Our starting design is a nanobody of 115 residues, and the modelling cannot say with confidence how it sits on its target, a glutaredoxin domain-containing protein from Brevibacillus.

Here is the target: MAQTVIIYTQKTCGPCQEEKMWLSQQNVAFEDRDIRENDAYFQEAIGLGASMTPVTLIEKDSGDRIVIHGFDKEQLKKRWIFPDPTLFSYTST

And here is the nanobody: QLQLVESGGGLVQAGGSMRLSCAASRNIDYSYVGWHRQAPGKQRELVAKIDDGIPDYADSVKGRFTISRDNTKNTVYLQMNSLKVEDTAVYYCAALYGSGYGFYWGQGTQVTVSS

Folding the sequences together gives this model.
């Protein structure tokens, strides 16, 4: 796994809890950055263009960065979280 | 849907004072409210906030600006004293609603400080 996954969250955010649970079920390691507990995390999220939580930042070892707004399984699957495409069926939707 | 409406902006001479208001459209318990500002060509920056009743300020405004909250009116205030030309910006109210997950923003109010 040549990538870092960061999710910007709030404790009261239902979709945030759903995304973390789903990522864990997919065996994806991630760092949870609570924007209420740390002002620097809030500023990071704003700098990424966030208007809500969750926001998922994926940083590849190559330096490529992908930002996903909201809990969006289709974007998460499409953009990368599973760097081996064979982890999903060849008919994935 | 939560709506925030800023008011109180306008033109003021350097050294003057102005009070901004941010009125919420419904009576809800906020755990975070803040004021941000954006000058032309610059990124939006935090000016002042109240988080769980604790105020905090950007270094550039400490001692000059005071944030306060009137829970009976669902309104947050920003008292701005000793205004400088560099305080010229659009000022936005922000809130994080406890049971929600959105960053609620007002439409902004222009503050112009003339020398």
């Amino acid at each position: 796994m040549a990538q870092t996954v960061i999710i910007y969250t709030q404790k009261t955010c239902g979709p945030c809890q759903e995304e973390k649970m789903w990522l864990s079920q997919q065996n994806v390691a991630f760092e949870d950055r609570d924007i209420r507990e740390n002002d620097a995390y809030f500023q990071e999220a704003i700098g990424l263009g966030a208007s809500m939580t969750p926001v998922t930042l994926i940083e590849k070892d190559s330096g490529d960065r992908i930002v996903i707004h909201g809990f969006d399984k289709e974007q998460l699957k499409k953009r990368w979280i599973f760097p081996d495409p064979t982890l999903f069926s060849y008919t994935s939707t | 849907q939560l709506q925030l409406v800023e008011s109180g902006g306008g033109l003021v001479q350097a050294g003057g004072s102005m009070r901004l208001s941010c009125a919420a459209s419904r009576n809800i318990d906020y755990s975070y409210v803040g004021w941000h500002r954006q000058a032309p060509g610059k990124q939006r920056e935090l000016v002042a906030k109240i988080d769980d009743g604790i105020p905090d300020y950007a270094d550039s405004v400490k001692g000059r600006f005071t944030i306060s909250r009137d829970n009976t009116k669902n309104t947050v205030y920003l008292q701005m004293n000793s205004l400088k030309v560099e305080d010229t910006a659009v000022y936005y109210c922000a809130a994080l609603y406890g049971s929600g997950y959105g960053f609620y923003w007002g439409q902004g109010t222009q503050v112009t400080v003339s020398s």

Nothing here is measured; all structures and binding effects are computational predictions. Residues are numbered sequentially along each chain, not by an antibody scheme. Every change is in the binder, and each variant is compared with the current lead, the best design so far.

## Position 28

We begin in CDR1, with isoleucine 28 to valine. The predicted verdict is essentially unchanged binding. This trims one carbon, and we have no reliable pose to interpret. We keep the starting design.

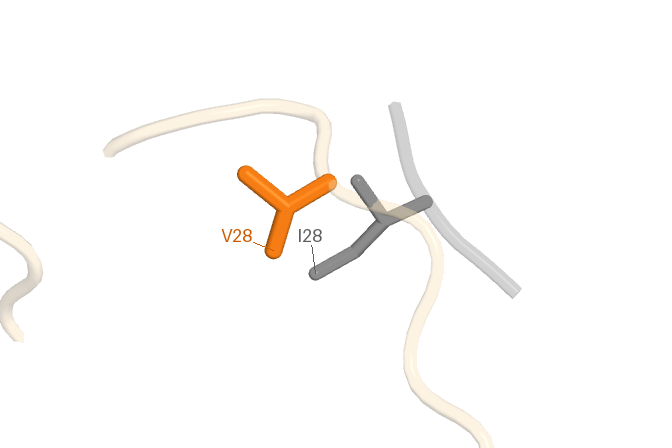
Isoleucine 28 to valine, old side chain gray and new orange, with no target residue (blue in other close-ups) near enough to draw. Here and below, any dashes link polar atoms that lie close in one sampled model; some don't hold up in repeat predictions, and the text doesn't count them.

## Position 32

Now compare tyrosine 32 to leucine, also in CDR1, with the current lead: the predicted advantage goes to the lead. The aromatic ring may matter, though neither design docks clearly enough to show why.

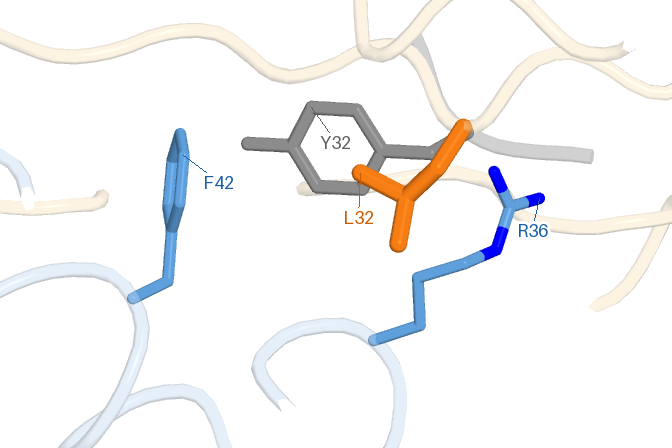
Tyrosine 32 to leucine, with target Arg36 and Phe42.

## Position 96

If you change leucine 96 to arginine in CDR3, predicted binding goes down. A charge may be unwelcome at this hydrophobic position, but without dependable contacts that is a guess.

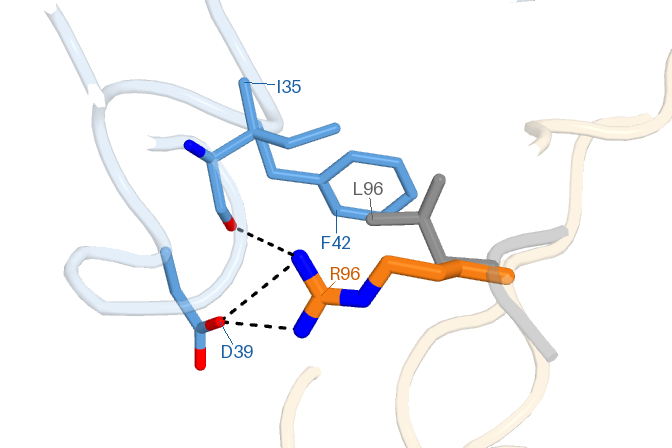
Leucine 96 to arginine, the old binder overlaid on the new pose, with target Ile35, Asp39 and Phe42.

## Position 31

When we introduce serine 31 to tryptophan in CDR1, computed binding declines. The ring may be too bulky, although the placement remains too uncertain to tell.

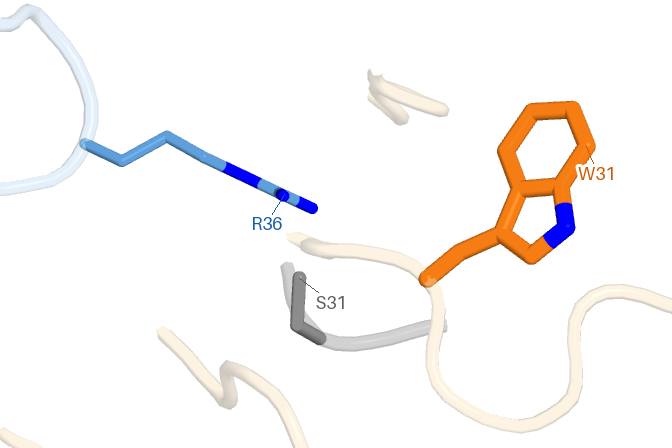
Serine 31 to tryptophan, with target Arg36.

## Position 102

For glycine 102 to serine in CDR3, the predicted binding call is a gain, and this becomes the current lead. We now have a credible pose, yet Ser102 only grazes target Ser51 and Met52. Serine is less flexible than glycine, so it may help by steadying the loop.

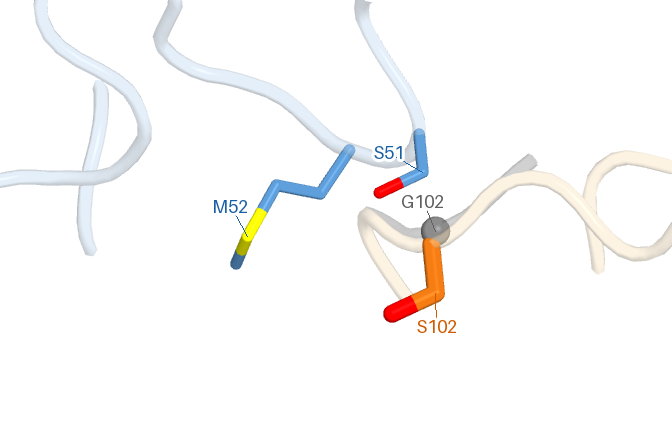
Glycine 102 to serine, with target Ser51 and Met52.

## Positions 31, 100, 102 and 103

Next come serine 31 to leucine, glycine 100 to proline, serine 102 to glycine and phenylalanine 103 to proline. The modelled interaction loses strength against the current lead, and the pose becomes uncertain.

In the lead, Phe103 nestles among target Ile35, Phe42 and residues 50 to 53, with a backbone hydrogen bond to Ser51. Proline has neither its aromatic ring nor a backbone NH. That could explain the loss, but we have also undone the helpful serine.

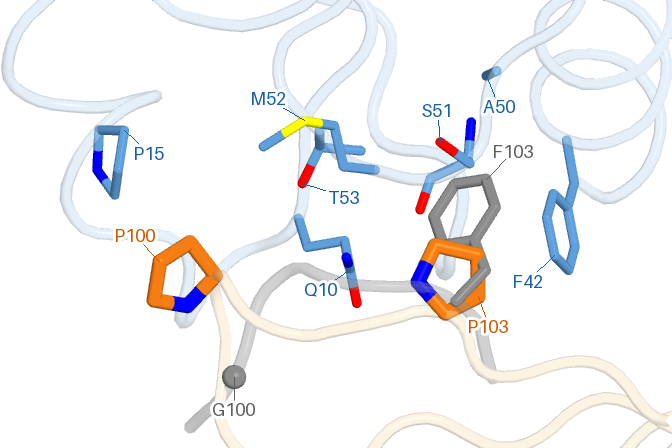
Phenylalanine 103 to proline and glycine 100 to proline, overlaid on the earlier pose, with target residues including Gln10, Phe42 and Ser51.

## Position 51

The predicted verdict on aspartate 51 to tyrosine, in CDR2, is greatly reduced binding. The binder's Asp51 forms a salt bridge with target Arg36. Neutral tyrosine cannot replace it, and the variant has no settled placement, suggesting that this charge pair anchors the binder.

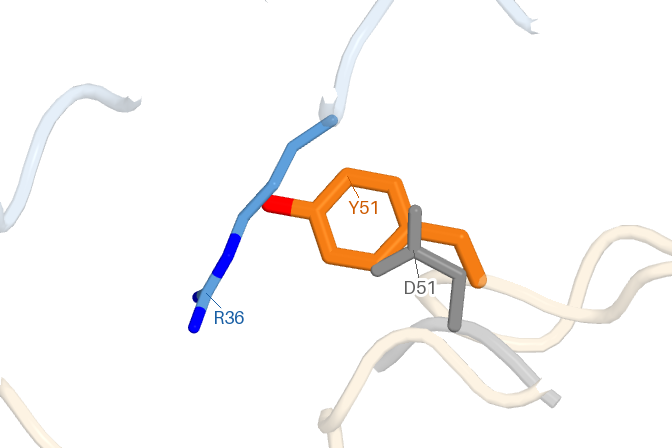
Aspartate 51 to tyrosine, with target Arg36.

## Position 31 again

Serine 31 to aspartate versus the current lead: predicted binding is roughly a tie. A backbone hydrogen bond to target Arg36 gives way to glancing contact with Thr12 and Arg36, and binder Lys49 stops resting against target Asp39. These shifts seem to matter little, and we keep serine.

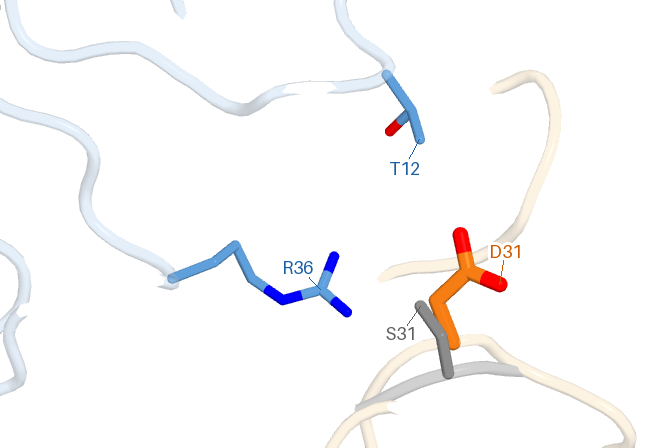
Serine 31 to aspartate, with target Thr12 and Arg36.

## Positions 31, 56, 100 and 103

If you combine serine 31 to aspartate, aspartate 56 to histidine, glycine 100 to glutamine and phenylalanine 103 to serine, predicted binding falls sharply. No clear pose survives. Removing the binder's Asp56 should ease repulsion from target Asp39, but small, polar serine cannot fill the space Phe103 leaves. That is a likely cause, though it is not isolated.

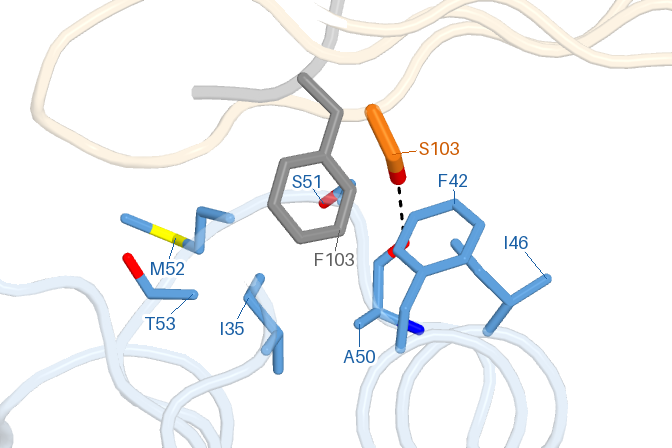
Phenylalanine 103 to serine, with target residues including Ile35, Phe42 and Met52.

## Positions 31, 49, 51 and 103

When we introduce serine 31 to tryptophan, lysine 49 to tyrosine, aspartate 51 to tryptophan and phenylalanine 103 to arginine, computed binding declines steeply. The docking is again unreliable. We give up the salt bridges from Lys49 to target Asp39 and from Asp51 to target Arg36, and replace a well-packed ring with a charge. Any of these could hurt.

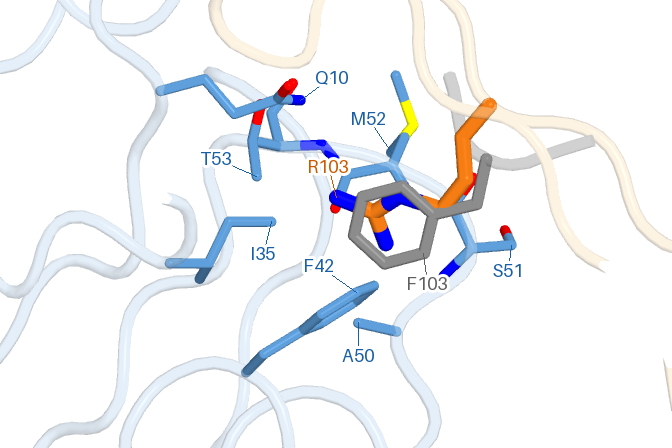
Phenylalanine 103 to arginine, overlaid on the earlier pose, with target residues including Ile35, Phe42 and Met52.

## Positions 31, 32 and 97

Take serine 31 to aspartate, tyrosine 32 to tryptophan and tyrosine 97 to aspartate. The predicted call is a gain, and all three carry forward.

Trp32 lies against target Arg36 and Phe42 as tyrosine did, but offers a broader ring. Both aspartates brush Arg36 and may complement its charge; Tyr97 had no steady contact. Elsewhere, binder Tyr30 and Gly100 gain backbone hydrogen bonds to target Arg36 and Thr12 respectively, and Leu96 meets target Ile35. The credit belongs to the combination.

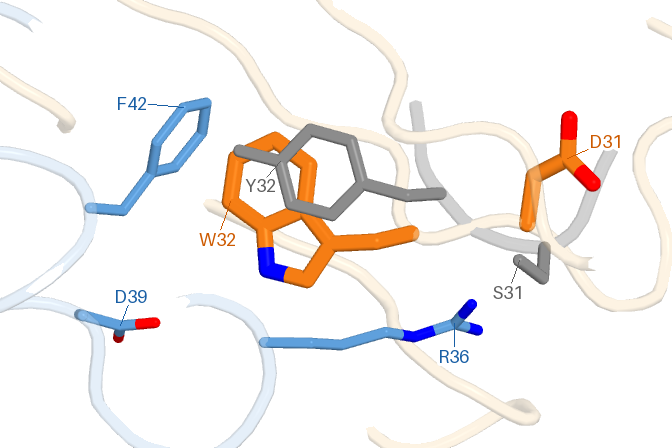
Tyrosine 32 to tryptophan and serine 31 to aspartate, with target Arg36, Asp39 and Phe42.

## Positions 30, 100, 101 and 103

Now consider tyrosine 30 to phenylalanine, glycine 100 to arginine, tyrosine 101 to phenylalanine and phenylalanine 103 to asparagine. The modelled interaction is far weaker than the current lead's, with no trustworthy pose. Each original residue makes a hydrogen bond to the target involving backbone. Positions 30 and 101 keep their rings, so suspicion falls more on polar Asn103 or bulky Arg100.

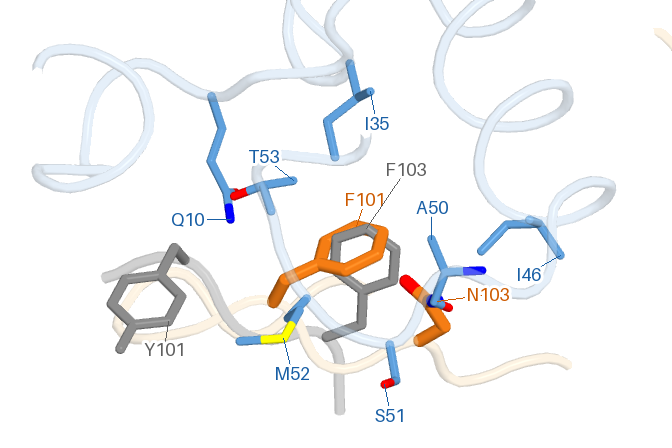
Tyrosine 101 to phenylalanine and phenylalanine 103 to asparagine, with target residues including Gln10, Met52 and Thr53.

## Position 52

The predicted verdict on aspartate 52 to leucine, in CDR2, is improved binding, so we keep it. The aspartate has no lasting target contact, and leucine merely skims target Arg36. Shedding a charge near the interface may help, but the contacts explain little.

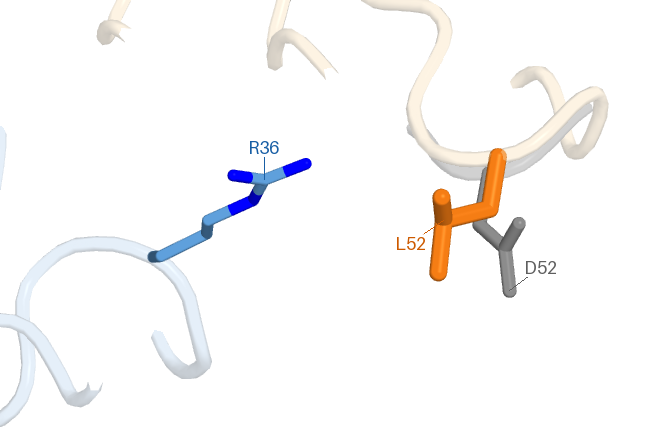
Aspartate 52 to leucine, with target Arg36.

## Positions 96, 98 and 100

Set leucine 96 to aspartate, glycine 98 to lysine and glycine 100 to threonine against the current lead: a large predicted advantage to the lead. Leu96 sits against target Ile35, Arg36 and Phe42, whereas the variant cannot be placed reliably. Burying a charge there is plausibly costly, which also fits the earlier arginine, though the other changes may contribute.

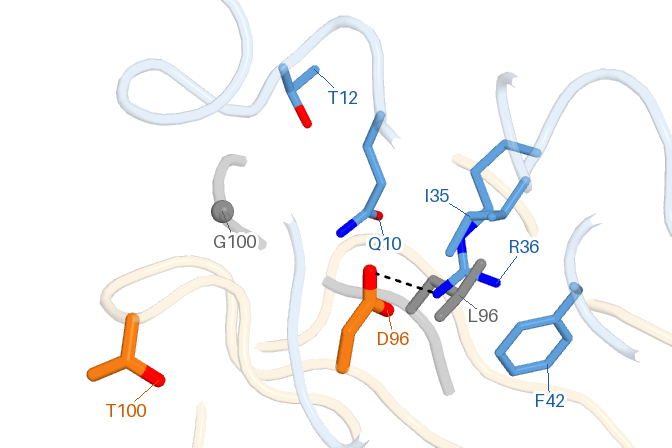
Leucine 96 to aspartate and glycine 100 to threonine, with target residues including Thr12, Ile35 and Phe42.

## Positions 31, 98 and 101

If you change aspartate 31 to threonine, glycine 98 to asparagine and tyrosine 101 to alanine, predicted binding drops a long way.

Ala101 keeps the backbone hydrogen bond with target Thr53, but loses the bond to Gln10 and the ring's contact with Cys13, Pro15 and Met52. The contacts gained earlier by binder Tyr30, Leu96 and Gly100 also disappear. Thr31 now hydrogen-bonds to target Arg36, and binder Arg44 reaches target Ile46, apparently without compensating. The missing ring is our main suspect.

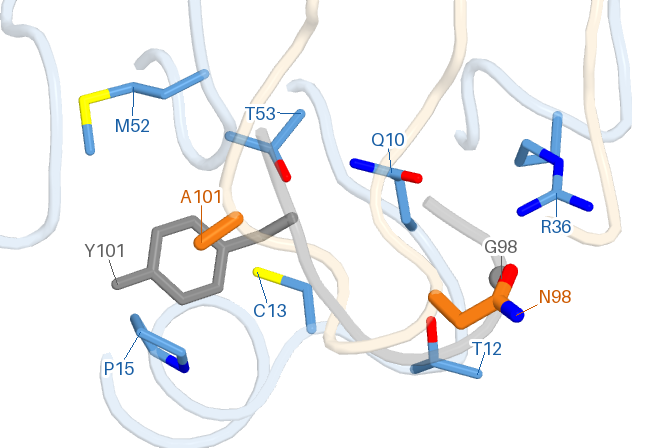
Tyrosine 101 to alanine and glycine 98 to asparagine, with target residues including Cys13, Pro15 and Met52.

## Positions 28, 30, 98 and 100

When we introduce isoleucine 28 to valine, tyrosine 30 to phenylalanine, glycine 98 to alanine and glycine 100 to threonine, computed binding improves. All four are kept.

Of these, only Thr100 touches the target consistently, and lightly, at Met52 and Thr53. The backbone hydrogen bonds from positions 30 and 100 are gone. The gains lie elsewhere: binder Asp31 forms a salt bridge with target Arg36, and binder His36 hydrogen-bonds to target Asp39. Lys49 leaves Asp39 for the backbone of Arg36, while Arg44 loses a hydrogen bond to target Gln43. Replacing the glycines may reshape CDR3 and reseat the binder, but we cannot single out one change.

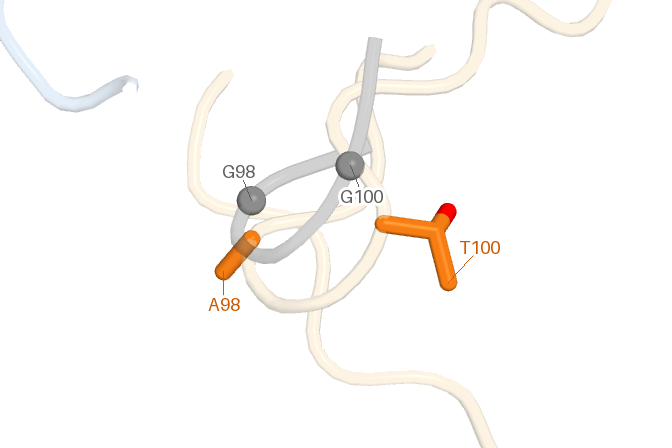
Glycine 100 to threonine and glycine 98 to alanine, the old binder overlaid on the new pose, with no target residue near enough to draw.

## What the predictions favor

That variant is the best overall, with far better predicted binding than the start and a confidently modelled interface.

Here is its sequence: QLQLVESGGGLVQAGGSMRLSCAASRNVDFDWVGWHRQAPGKQRELVAKIDLGIPDYADSVKGRFTISRDNTKNTVYLQMNSLKVEDTAVYYCAALDASTYSFYWGQGTQVTVSS

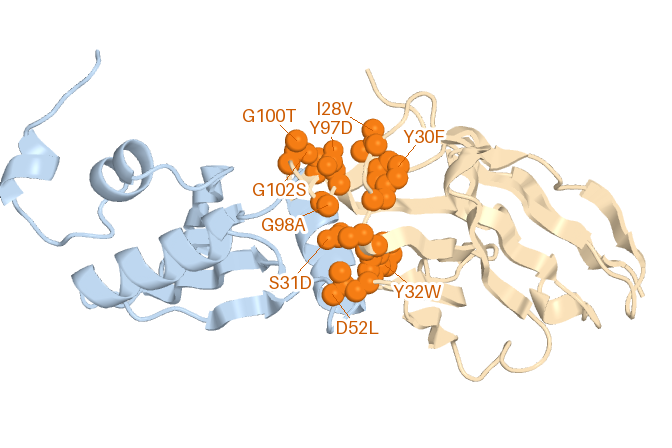
The whole final complex, target pale blue and binder pale orange, with side chains that differ from the start as orange spheres.

So what does this target want? The predictions favor aromatic rings in CDR3: Tyr101 against target Cys13 and Pro15, and Phe103 among Ile35, Phe42, Ile46 and Met52. Their backbones hydrogen-bond to target Thr53 and Ser51 respectively. Around target Phe42, they favor hydrophobic cover from the binder's Trp32, Leu96 and framework Trp105.

They also favor acidic partners for target Arg36, above all Asp51. Asp31 joins in the final model, although introducing it alone makes little difference. The framework's His36 and Leu46 meet target Asp39. In supporting roles, serine is preferred to glycine at binder position 102, and leucine to aspartate at 52, where it ends up against target Thr12.

What should you avoid? The predictions argue against losing the acid at 51, putting a charge at 96, or placing leucine at 32 or tryptophan at 31. And keep the rings at 101 and 103: every variant that removes either is predicted to bind worse, though always alongside other changes.